Designing a minibinder for an IPExxxVDY family protein

A tryptophan sits on a helix of our target, an IPExxxVDY family protein from a Flavobacteriales bacterium, with a histidine and two arginines close by. Together with the neighboring loops, they offer aromatic rings, charges and hydrogen-bonding groups to a 70-residue minibinder. Every structure and binding change described here is computed, and none is measured in the lab.

Target sequence: MAKLRLEIEEEATLKLLGIQSNWSEHRLVWAINRQFGIQLQRSEDFYIESRADESNQVLFSTESKHFFSVFLYESDDEQAILVANIGQGLPLFDKRRKLDYMLKVSSKYLEESECIQKLNEIKGVLATTRIECDVDELAARPFSSFI

Starting binder sequence: HNMTKEELEQLGKDYPELVEHLAILADPDATDEEKEEAYDQIEENYKMVSPQGYLIVEDKNGKAVFRAKQ

A model of the two together, with the target as the first chain:
């Protein structure tokens, strides 16, 4: 008689590229579009409400909102999402608070190492970092079309 | 909040160099080299910020001198 094994589902992670850059969002998006041959376009901001510090200093937390810019591109063969990691001083992915942006690219033509090489060729990109984000993390929400 | 026609005309009078560089960035026929130079020139004297879906250009004192919805 075979016994049913309990399988613990492995928590899925989202593989992202972290970007450090002092360039404005407008300039960085332009440079990424040129380097990758894509057309990232501004979409609705992702927002969160901060409540942690407000319990000690502010009685009404509903007025403290943090907005994170989101840029999207989609074609038959490629998909890209660029998300700002800092919104009014608050990191979206707190474990990686030194990153300025997070990028996901899915392409039939490019492997991850090629995407990193392309990013590093952009003058304003100071560093590119491989990062992993659990799919249930808050920071994964703007990338939901990849999950 | 988009700038009015009058506000855009005053921008061209008060900040003609900035308007020229912004026009280059909006020009589909401008070369990559022209756009890169325009970005360099703008960011030398101004700060480009993008709150809540707007492009805002601020002078060195933090005064917003250009505003457009992206």
């Amino acid at each position: 008689m075979a016994k049913l094994r309990l399988e613990i589902e492995e928590e899925a992670t989202l593989k992202l590229l972290g970007i450090q850059s002092n360039w404005s969002e407008h300039r960085l998006v332009w440079a990424i579009n040129r380097q990758f041959g894509i057309q990232l376009q501004r979409s609705e901001d992702f927002y969160i409400e901060s409540r942690a510090d407000e319990s000690n200093q502010v009685l009404f937390s509903t007025e403290s909102k943090h907005f994170f810019s989101v840029f999207l591109y989609e074609s038959d063969d490629e998909q890209a999402i660029l998300v700002a990691n800092i919104g009014q001083g608050l990191p979206l992915f707190d474990k990686r608070r030194k990153l300025d942006y997070m990028l996901k690219v899915s392409s039939k033509y490019l492997e991850e190492s090629e995407c990193i090489q392309k990013l590093n060729e952009i003058k304003g990109v100071l560093a590119t970092t491989r990062i992993e984000c659990d799919v249930d993390e808050l920071a994964a929400r703007p990338f939901s079309s990849f999950i | 909040h988009n700038m009015t026609k009058e506000e855009l005309e005053q921008l061209g009078k008060d900040y003609p160099e900035l308007v020229e560089h912004l026009a280059i960035l909006a020009d589909p026929d401008a070369t990559d080299e022209e756009k890169e130079e325009a970005y360099d020139q703008i960011e030398e004297n101004y700060k480009m910020v993008s709150p809540q879906g707007y492009l805002i250009v601020e002078d060195k004192n933090g005064k917003a001198v250009f505003r457009a919805k992206q």

That tryptophan is the target's Trp30, and the binder's third helix lies against it. Each design makes one or more replacements in the parent sequence, meaning the best binder so far.

Tyr39Met changes a third-helix tyrosine that rests against the target's His26, Arg27 and Trp30 and hydrogen bonds to both the side chain and backbone of His26. Does it leave the predicted affinity intact?

Result: No, predicted affinity drops sharply, and the binder has no reliable placement on the target. Methionine is hydrophobic, but it probably cannot stand in for a broad, flat ring among these side chains.

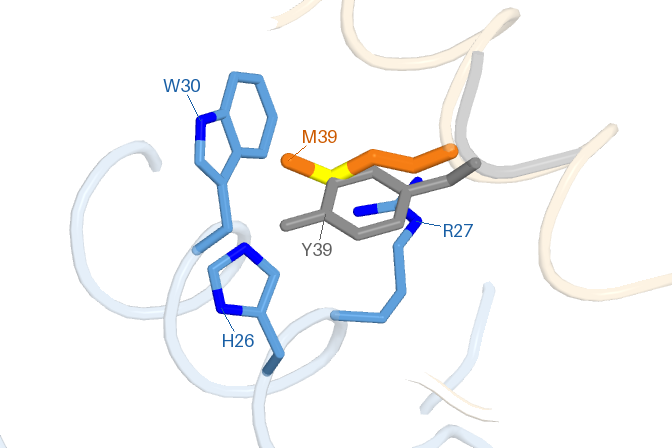
Tyr39Met, with the old side chain in gray, the new one in orange, and the target's His26, Arg27 and Trp30 in blue. In every panel, a dashed line is a polar contact in that particular model; the text follows the consensus of the predictions, so the two can differ.

Tyr39Ala + Gln70His trims the same tyrosine to a methyl group and replaces a glutamine that hydrogen bonds to the target's Arg42. True or false: this costs the binder some predicted binding.

Result: True, much of the predicted binding is lost, and no dependable complex emerges. The missing ring is the likely cause, given the methionine result, though His70 may contribute.

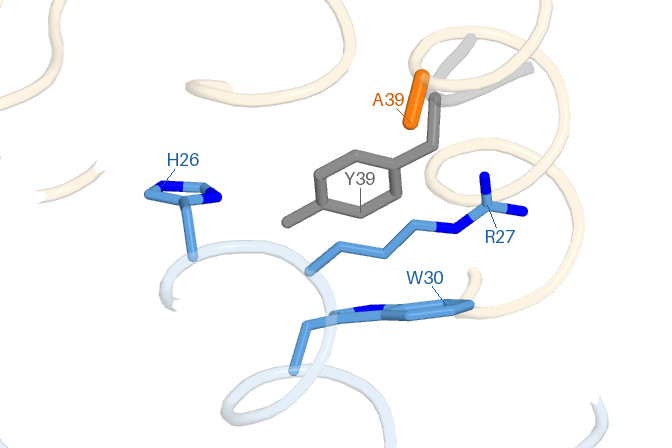
Tyr39Ala, overlaid on the parent's pose, beside the target's His26, Arg27 and Trp30.

Glu58Gln removes a charge from the binder's second strand, at a position with no lasting target contact. Compared with the parent sequence, does it improve predicted binding?

Result: No, predicted binding is on a par. The glutamine does not engage the target either, which probably explains the tie. The parent keeps Glu58.

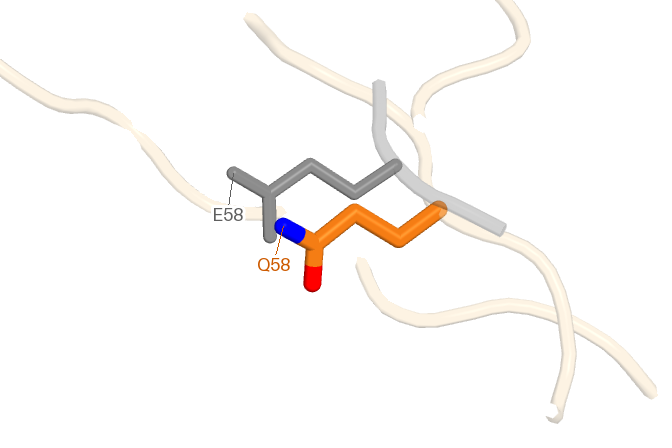
Glu58Gln, with no target residue near enough to show.

Tyr39Trp puts a larger ring system where the tyrosine meets the target's His26, Arg27 and Trp30. Does it weaken or strengthen the modelled association?

Result: It does neither. Trp39 touches the same residues but makes no hydrogen bond to His26. Nearby, binder Glu36 gains contact with target Trp30, while binder Leu55 loses contact with target His26. Alongside the methionine result, this suggests that aromatic packing matters more here than the hydroxyl group. Tyr39 stays.

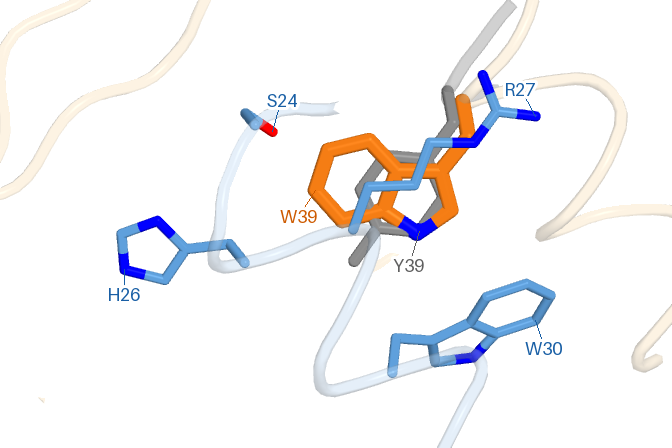
Tyr39Trp among the target's Ser24, His26, Arg27 and Trp30.

Leu25Arg + Asp32Ser changes a second-helix leucine with no steady target contact and a third-helix aspartate that leans on the target's Arg34. Is the binder improved?

Result: It appears not; predicted binding worsens and the docking becomes uncertain. Serine may offer Arg34 too little, or the new arginine may disturb the binder's fold. The two effects cannot be separated.

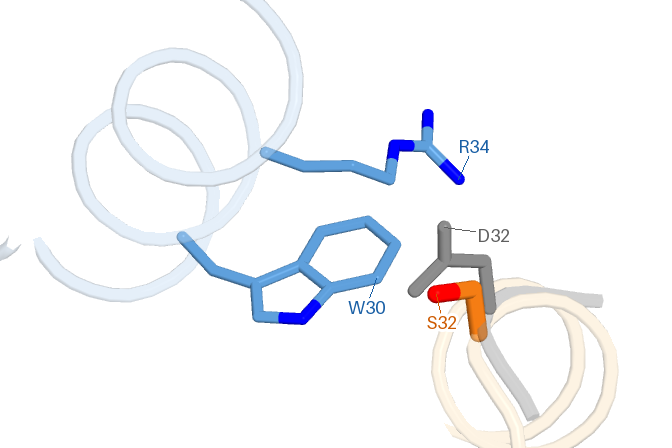
Asp32Ser near the target's Trp30 and Arg34.

Asp32His changes only that aspartate beside the target's Arg34. Would it help or hurt the predicted interaction?

Result: It hurts, leaving no clear binding geometry. Histidine gives up a negative charge next to an arginine, and its small polar ring may supply too little packing in return.

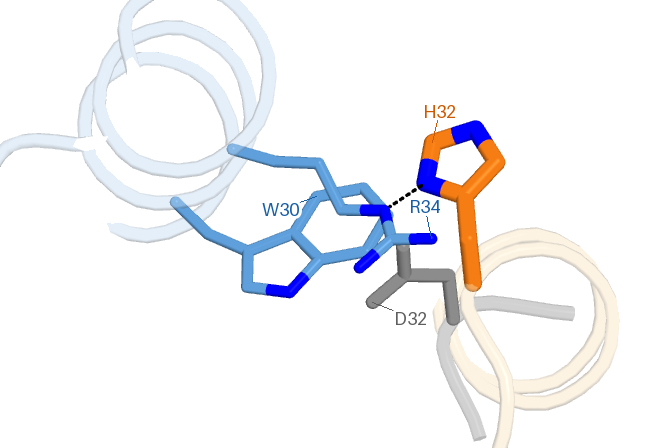
Asp32His near the target's Trp30 and Arg34.

Asp32Trp + Gly53Trp replaces the same aspartate along with a loop glycine that only grazes the target's Arg42 and Asp45. Does the pair leave predicted affinity unchanged?

Result: No, predicted affinity actually increases, and this becomes the parent sequence. Trp32 lies against the target's Trp30 as well as Arg34, and Trp53 against its Arg42 and Ser43. Binder Gln52 also shifts from target Phe67 to Glu44 and Asp45. Large rings pack well against arginines and other rings, so either replacement could be helping.

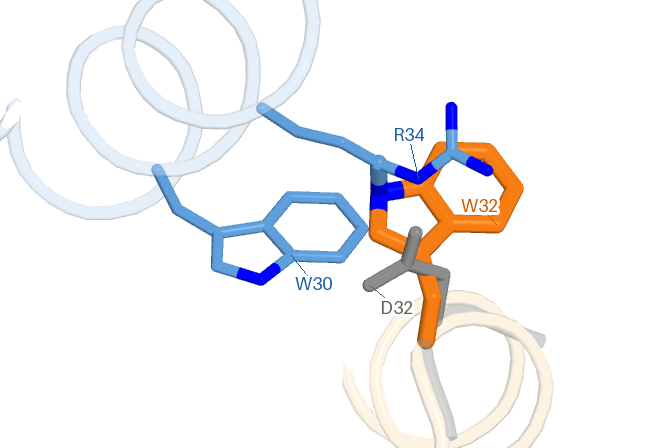
Asp32Trp with the target's Trp30 and Arg34.

Gln41Tyr changes a third-helix residue that has no regular contact with the target. True or false: it costs some predicted binding.

Result: False; the design gains predicted binding, and Tyr41 is carried forward. The tyrosine makes no steady target contact either, though binder Glu43 now packs against its salt-bridge partner, target Arg27. The effect may be indirect, and the contacts do not really explain it.

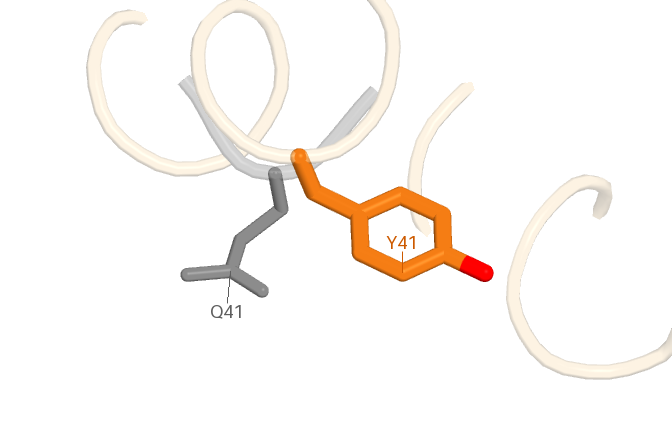
Gln41Tyr, with no target residue close enough to draw.

Trp32Phe + Lys35Phe + Tyr39Lys + Glu43Gln reworks the third helix. In the parent, Trp32 touches the target's Trp30 and Arg34, Lys35 lies on its Trp30, Tyr39 meets its His26, Arg27 and Trp30, and Glu43 bonds to its Ser24 and Arg27. Does this version have better predicted binding than the parent sequence?

Result: No, predicted binding declines steeply, with no trustworthy arrangement of the two proteins. One plausible reason is that Lys39 trades a ring for a positive charge beside target Arg27, just as Gln43 removes a negative one.

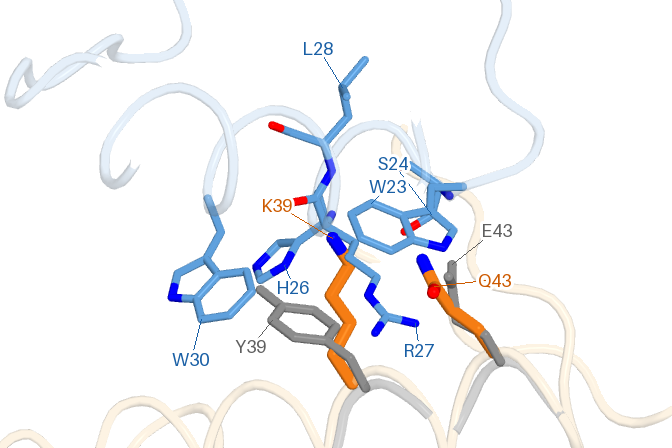
Tyr39Lys and Glu43Gln, overlaid on the parent's pose, with target residues including Ser24, His26, Arg27 and Trp30.

Tyr39Trp + Glu43Trp + Met48Arg + Leu55Trp replaces the same tyrosine and glutamate, plus two strand residues that rest on the target's His26. Does it weaken or strengthen the computed association?

Result: It weakens it greatly, and the binder cannot be placed with confidence. Trp39 alone was tolerated in an earlier parent, so suspicion falls on the lost Glu43 salt bridge or on crowding and added charge around target His26.

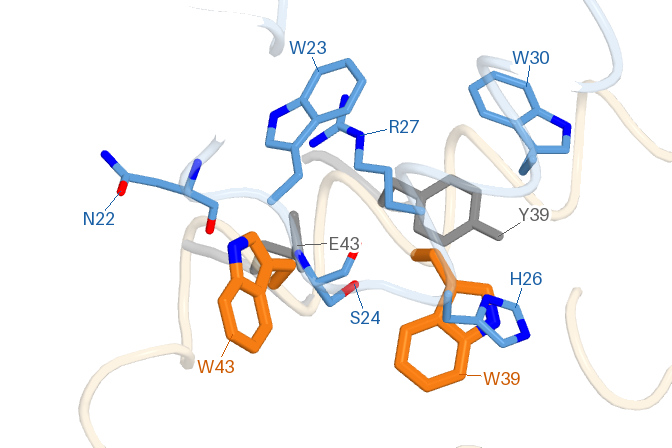
Glu43Trp and Tyr39Trp, overlaid on the parent's pose, with target residues including Trp23, Ser24, His26, Arg27 and Trp30.

Glu36Tyr + Asp40Leu + Glu43Asp + Gln52Arg alters a set of polar contacts. Glu36 forms a salt bridge with the target's Lys123, Asp40 and Glu43 pair with its Arg27, and Gln52 hydrogen bonds to its backbone at Ser43 and Asp45. Is the binder improved?

Result: It appears not; predicted binding is far worse, and the pose is unresolved. Removing two acids and shortening a third probably leaves this positive patch poorly matched, although Arg52 could share the blame.

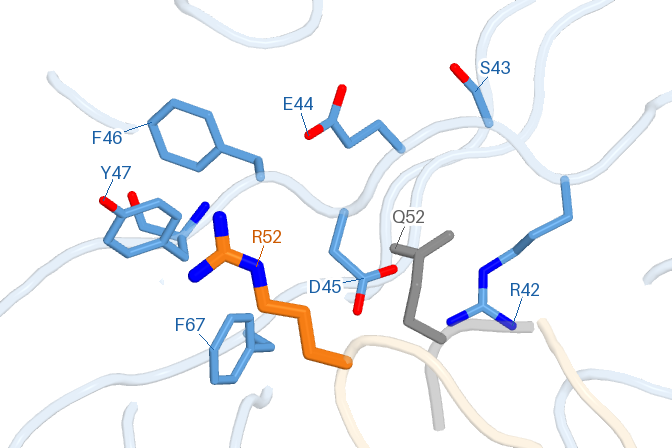
Gln52Arg, overlaid on the parent's pose, with target residues including Arg42, Ser43, Glu44, Asp45 and Phe67.

Tyr39Gln puts an amide in place of the ring that contacts the target's His26, Arg27 and Trp30. Would it help or hurt the modelled interaction?

Result: It hurts badly, and no convincing complex forms. Glutamine can hydrogen bond but has no ring. Of the replacements tried alone here, only tryptophan holds up, which again points to a need for aromatic surface.

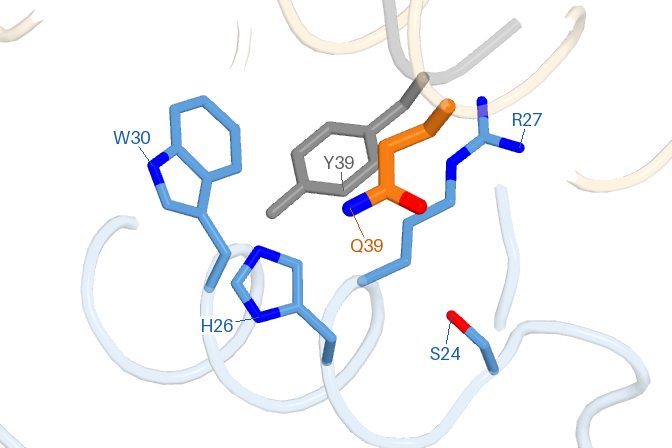
Tyr39Gln among the target's Ser24, His26, Arg27 and Trp30.

Trp53Gly restores the original loop glycine, removing a ring that now touches the target's Arg42, Ser43 and Glu44. Does it leave predicted affinity intact?

Result: No, predicted affinity drops. Gly53 just brushes the target's Arg42, and binder Gln52 stops packing against target Asp45. This isolates half of the earlier double replacement: Trp53 contributes in its own right, probably by covering the target loop and steadying its neighbor.

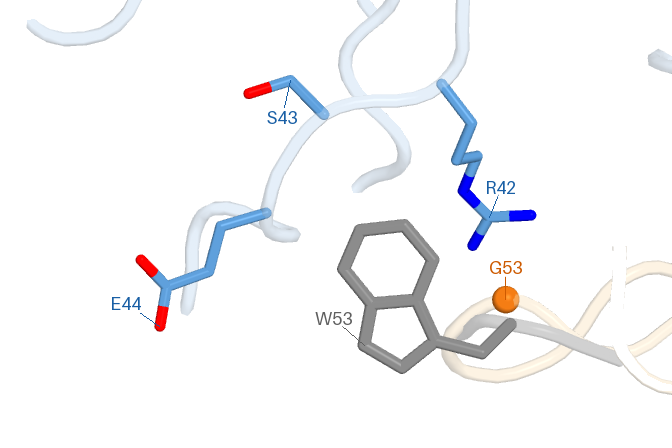
Trp53Gly beside the target's Arg42, Ser43 and Glu44.

Glu20Lys + Trp32Tyr + Glu36Gln + Ala64Pro changes the ring lying on the target's Trp30 and Arg34, and the acid paired with its Lys123. Glu20, in the second helix, and Ala64, in a loop, have no steady target partners. True or false: this costs predicted binding.

Result: False; predicted binding rises, and all four replacements enter the parent sequence. Tyr32 keeps the contacts of the tryptophan it replaces, while Gln36 exchanges the salt bridge for a hydrogen bond to target Arg27 and contact with target Trp30. Lys20 and Pro64 stay out of the interface. The new Gln36 contacts are a tempting explanation, but no single replacement can be credited.

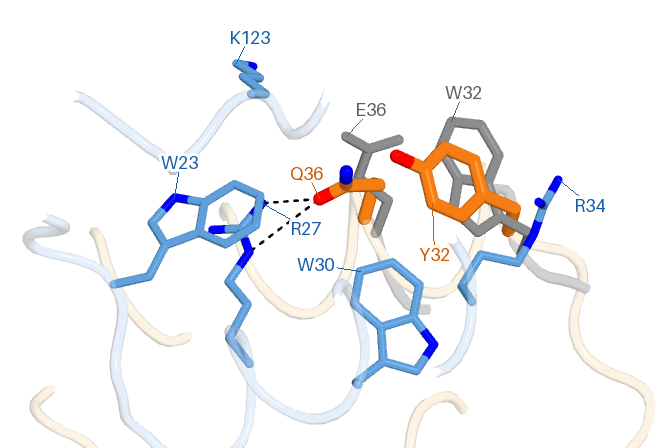
Glu36Gln and Trp32Tyr with the target's Trp23, Arg27, Trp30, Arg34 and Lys123.

Lys35Tyr replaces the third-helix lysine that lies against the target's Trp30. Compared with the parent sequence, is predicted binding improved?

Result: No, predicted binding falls a long way, and the binder loses its well-defined position. A flexible lysine can drape over a tryptophan ring, whereas a rigid tyrosine may not fit the same space.

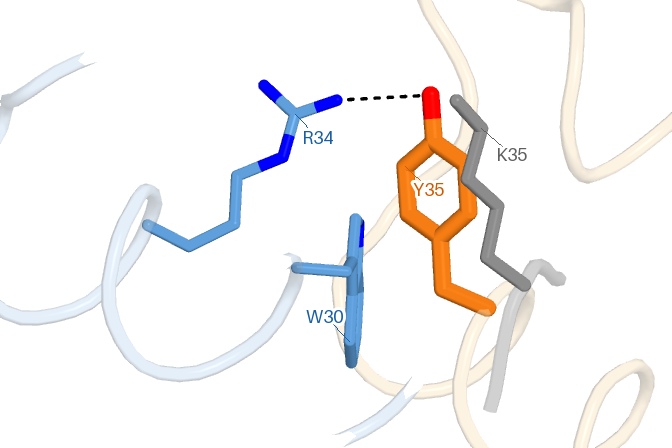
Lys35Tyr near the target's Trp30 and Arg34.

Tyr32Asp + Gln36Glu + Pro51Tyr + Pro64Ala restores three starting residues and replaces a loop proline that scarcely reaches the target's Arg42. Tyr32 and Gln36 both touch target Trp30, along with Arg34 and Arg27 respectively, while Pro64 has no steady contact. Does this weaken or strengthen the predicted association?

Result: It weakens it greatly. Asp32 and Glu36 both form salt bridges with target Arg34, and Glu36 also with target Lys123, but neither packs against Trp30. Tyr51 and Ala64 find no lasting partner. Binder Ser50 hydrogen bonds to target Glu25 and cedes its backbone bond with target Arg42 to binder Gln52, which no longer packs against target Glu44 and Asp45. The salt bridges apparently cannot make up for the lost packing, the rearranged loop, or both.

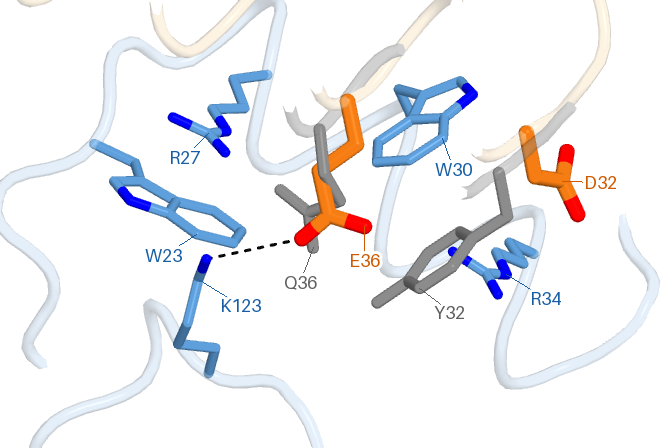
Gln36Glu and Tyr32Asp with the target's Trp23, Arg27, Trp30, Arg34 and Lys123.

Gln36Leu puts a hydrophobic side chain in place of the glutamine that hydrogen bonds to the target's Arg27 and touches its Trp30. Is the binder improved?

Result: It appears not; predicted binding worsens. Leu36 nestles against the target's Trp23 and Trp30 but cannot hydrogen bond to Arg27, suggesting that this position benefits from a polar tip as well as packing.

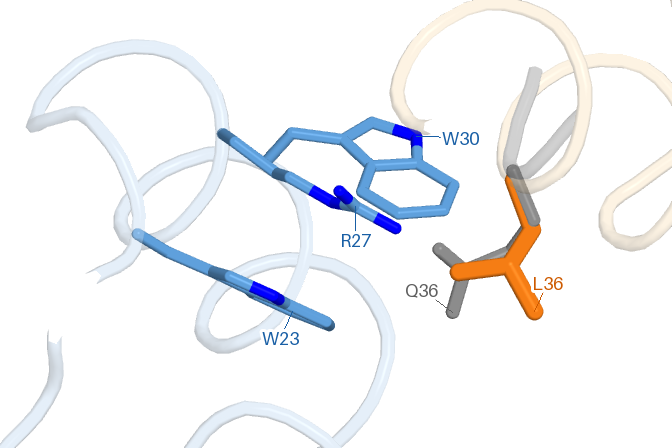
Gln36Leu with the target's Trp23, Arg27 and Trp30.

The best design overall differs from the start by Glu20Lys + Asp32Tyr + Glu36Gln + Gln41Tyr + Gly53Trp + Ala64Pro. Its predicted binding is far better than that of the starting binder, and its interface is modelled with confidence.

Final binder sequence: HNMTKEELEQLGKDYPELVKHLAILADPDATYEEKQEAYDYIEENYKMVSPQWYLIVEDKNGKPVFRAKQ

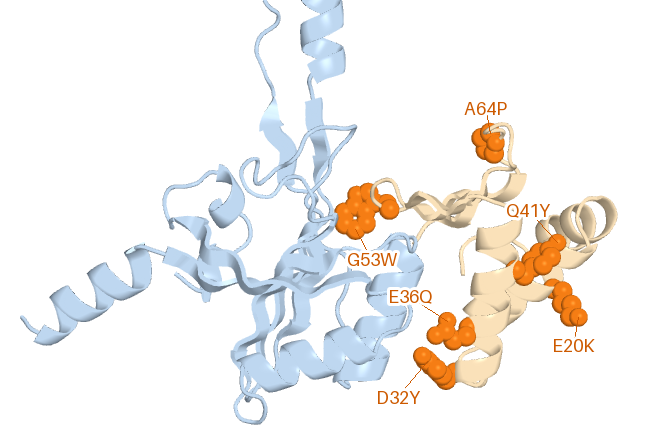
The final complex, with the target in pale blue, the binder in pale orange, and side chains that differ from the start as orange spheres.

The predictions favor a binder whose third helix covers the target's His26, Arg27 and Trp30. On that helix, they prefer tyrosine or tryptophan at 39, lysine over tyrosine at 35, and glutamine over leucine at 36. The improved designs carry a large aromatic at 32, though it is never tested alone, and Tyr41 helps for unclear reasons. They also retain Asp40 and Glu43 against target Arg27, and Met48 and Leu55 against target His26, positions changed only in groups. At the target loop from Arg42 to Asp45, the predictions favor tryptophan at binder position 53, with Ser50 and Gln52 supplying hydrogen bonds.

They argue against a non-aromatic residue at binder position 39, histidine at 32, glycine at 53, and broad changes that strip away the acids facing target Arg27. Extra bulk or extra salt bridges are not enough in themselves: the best predicted binding comes with close packing around the target's Trp30 and polar partners for its Arg27.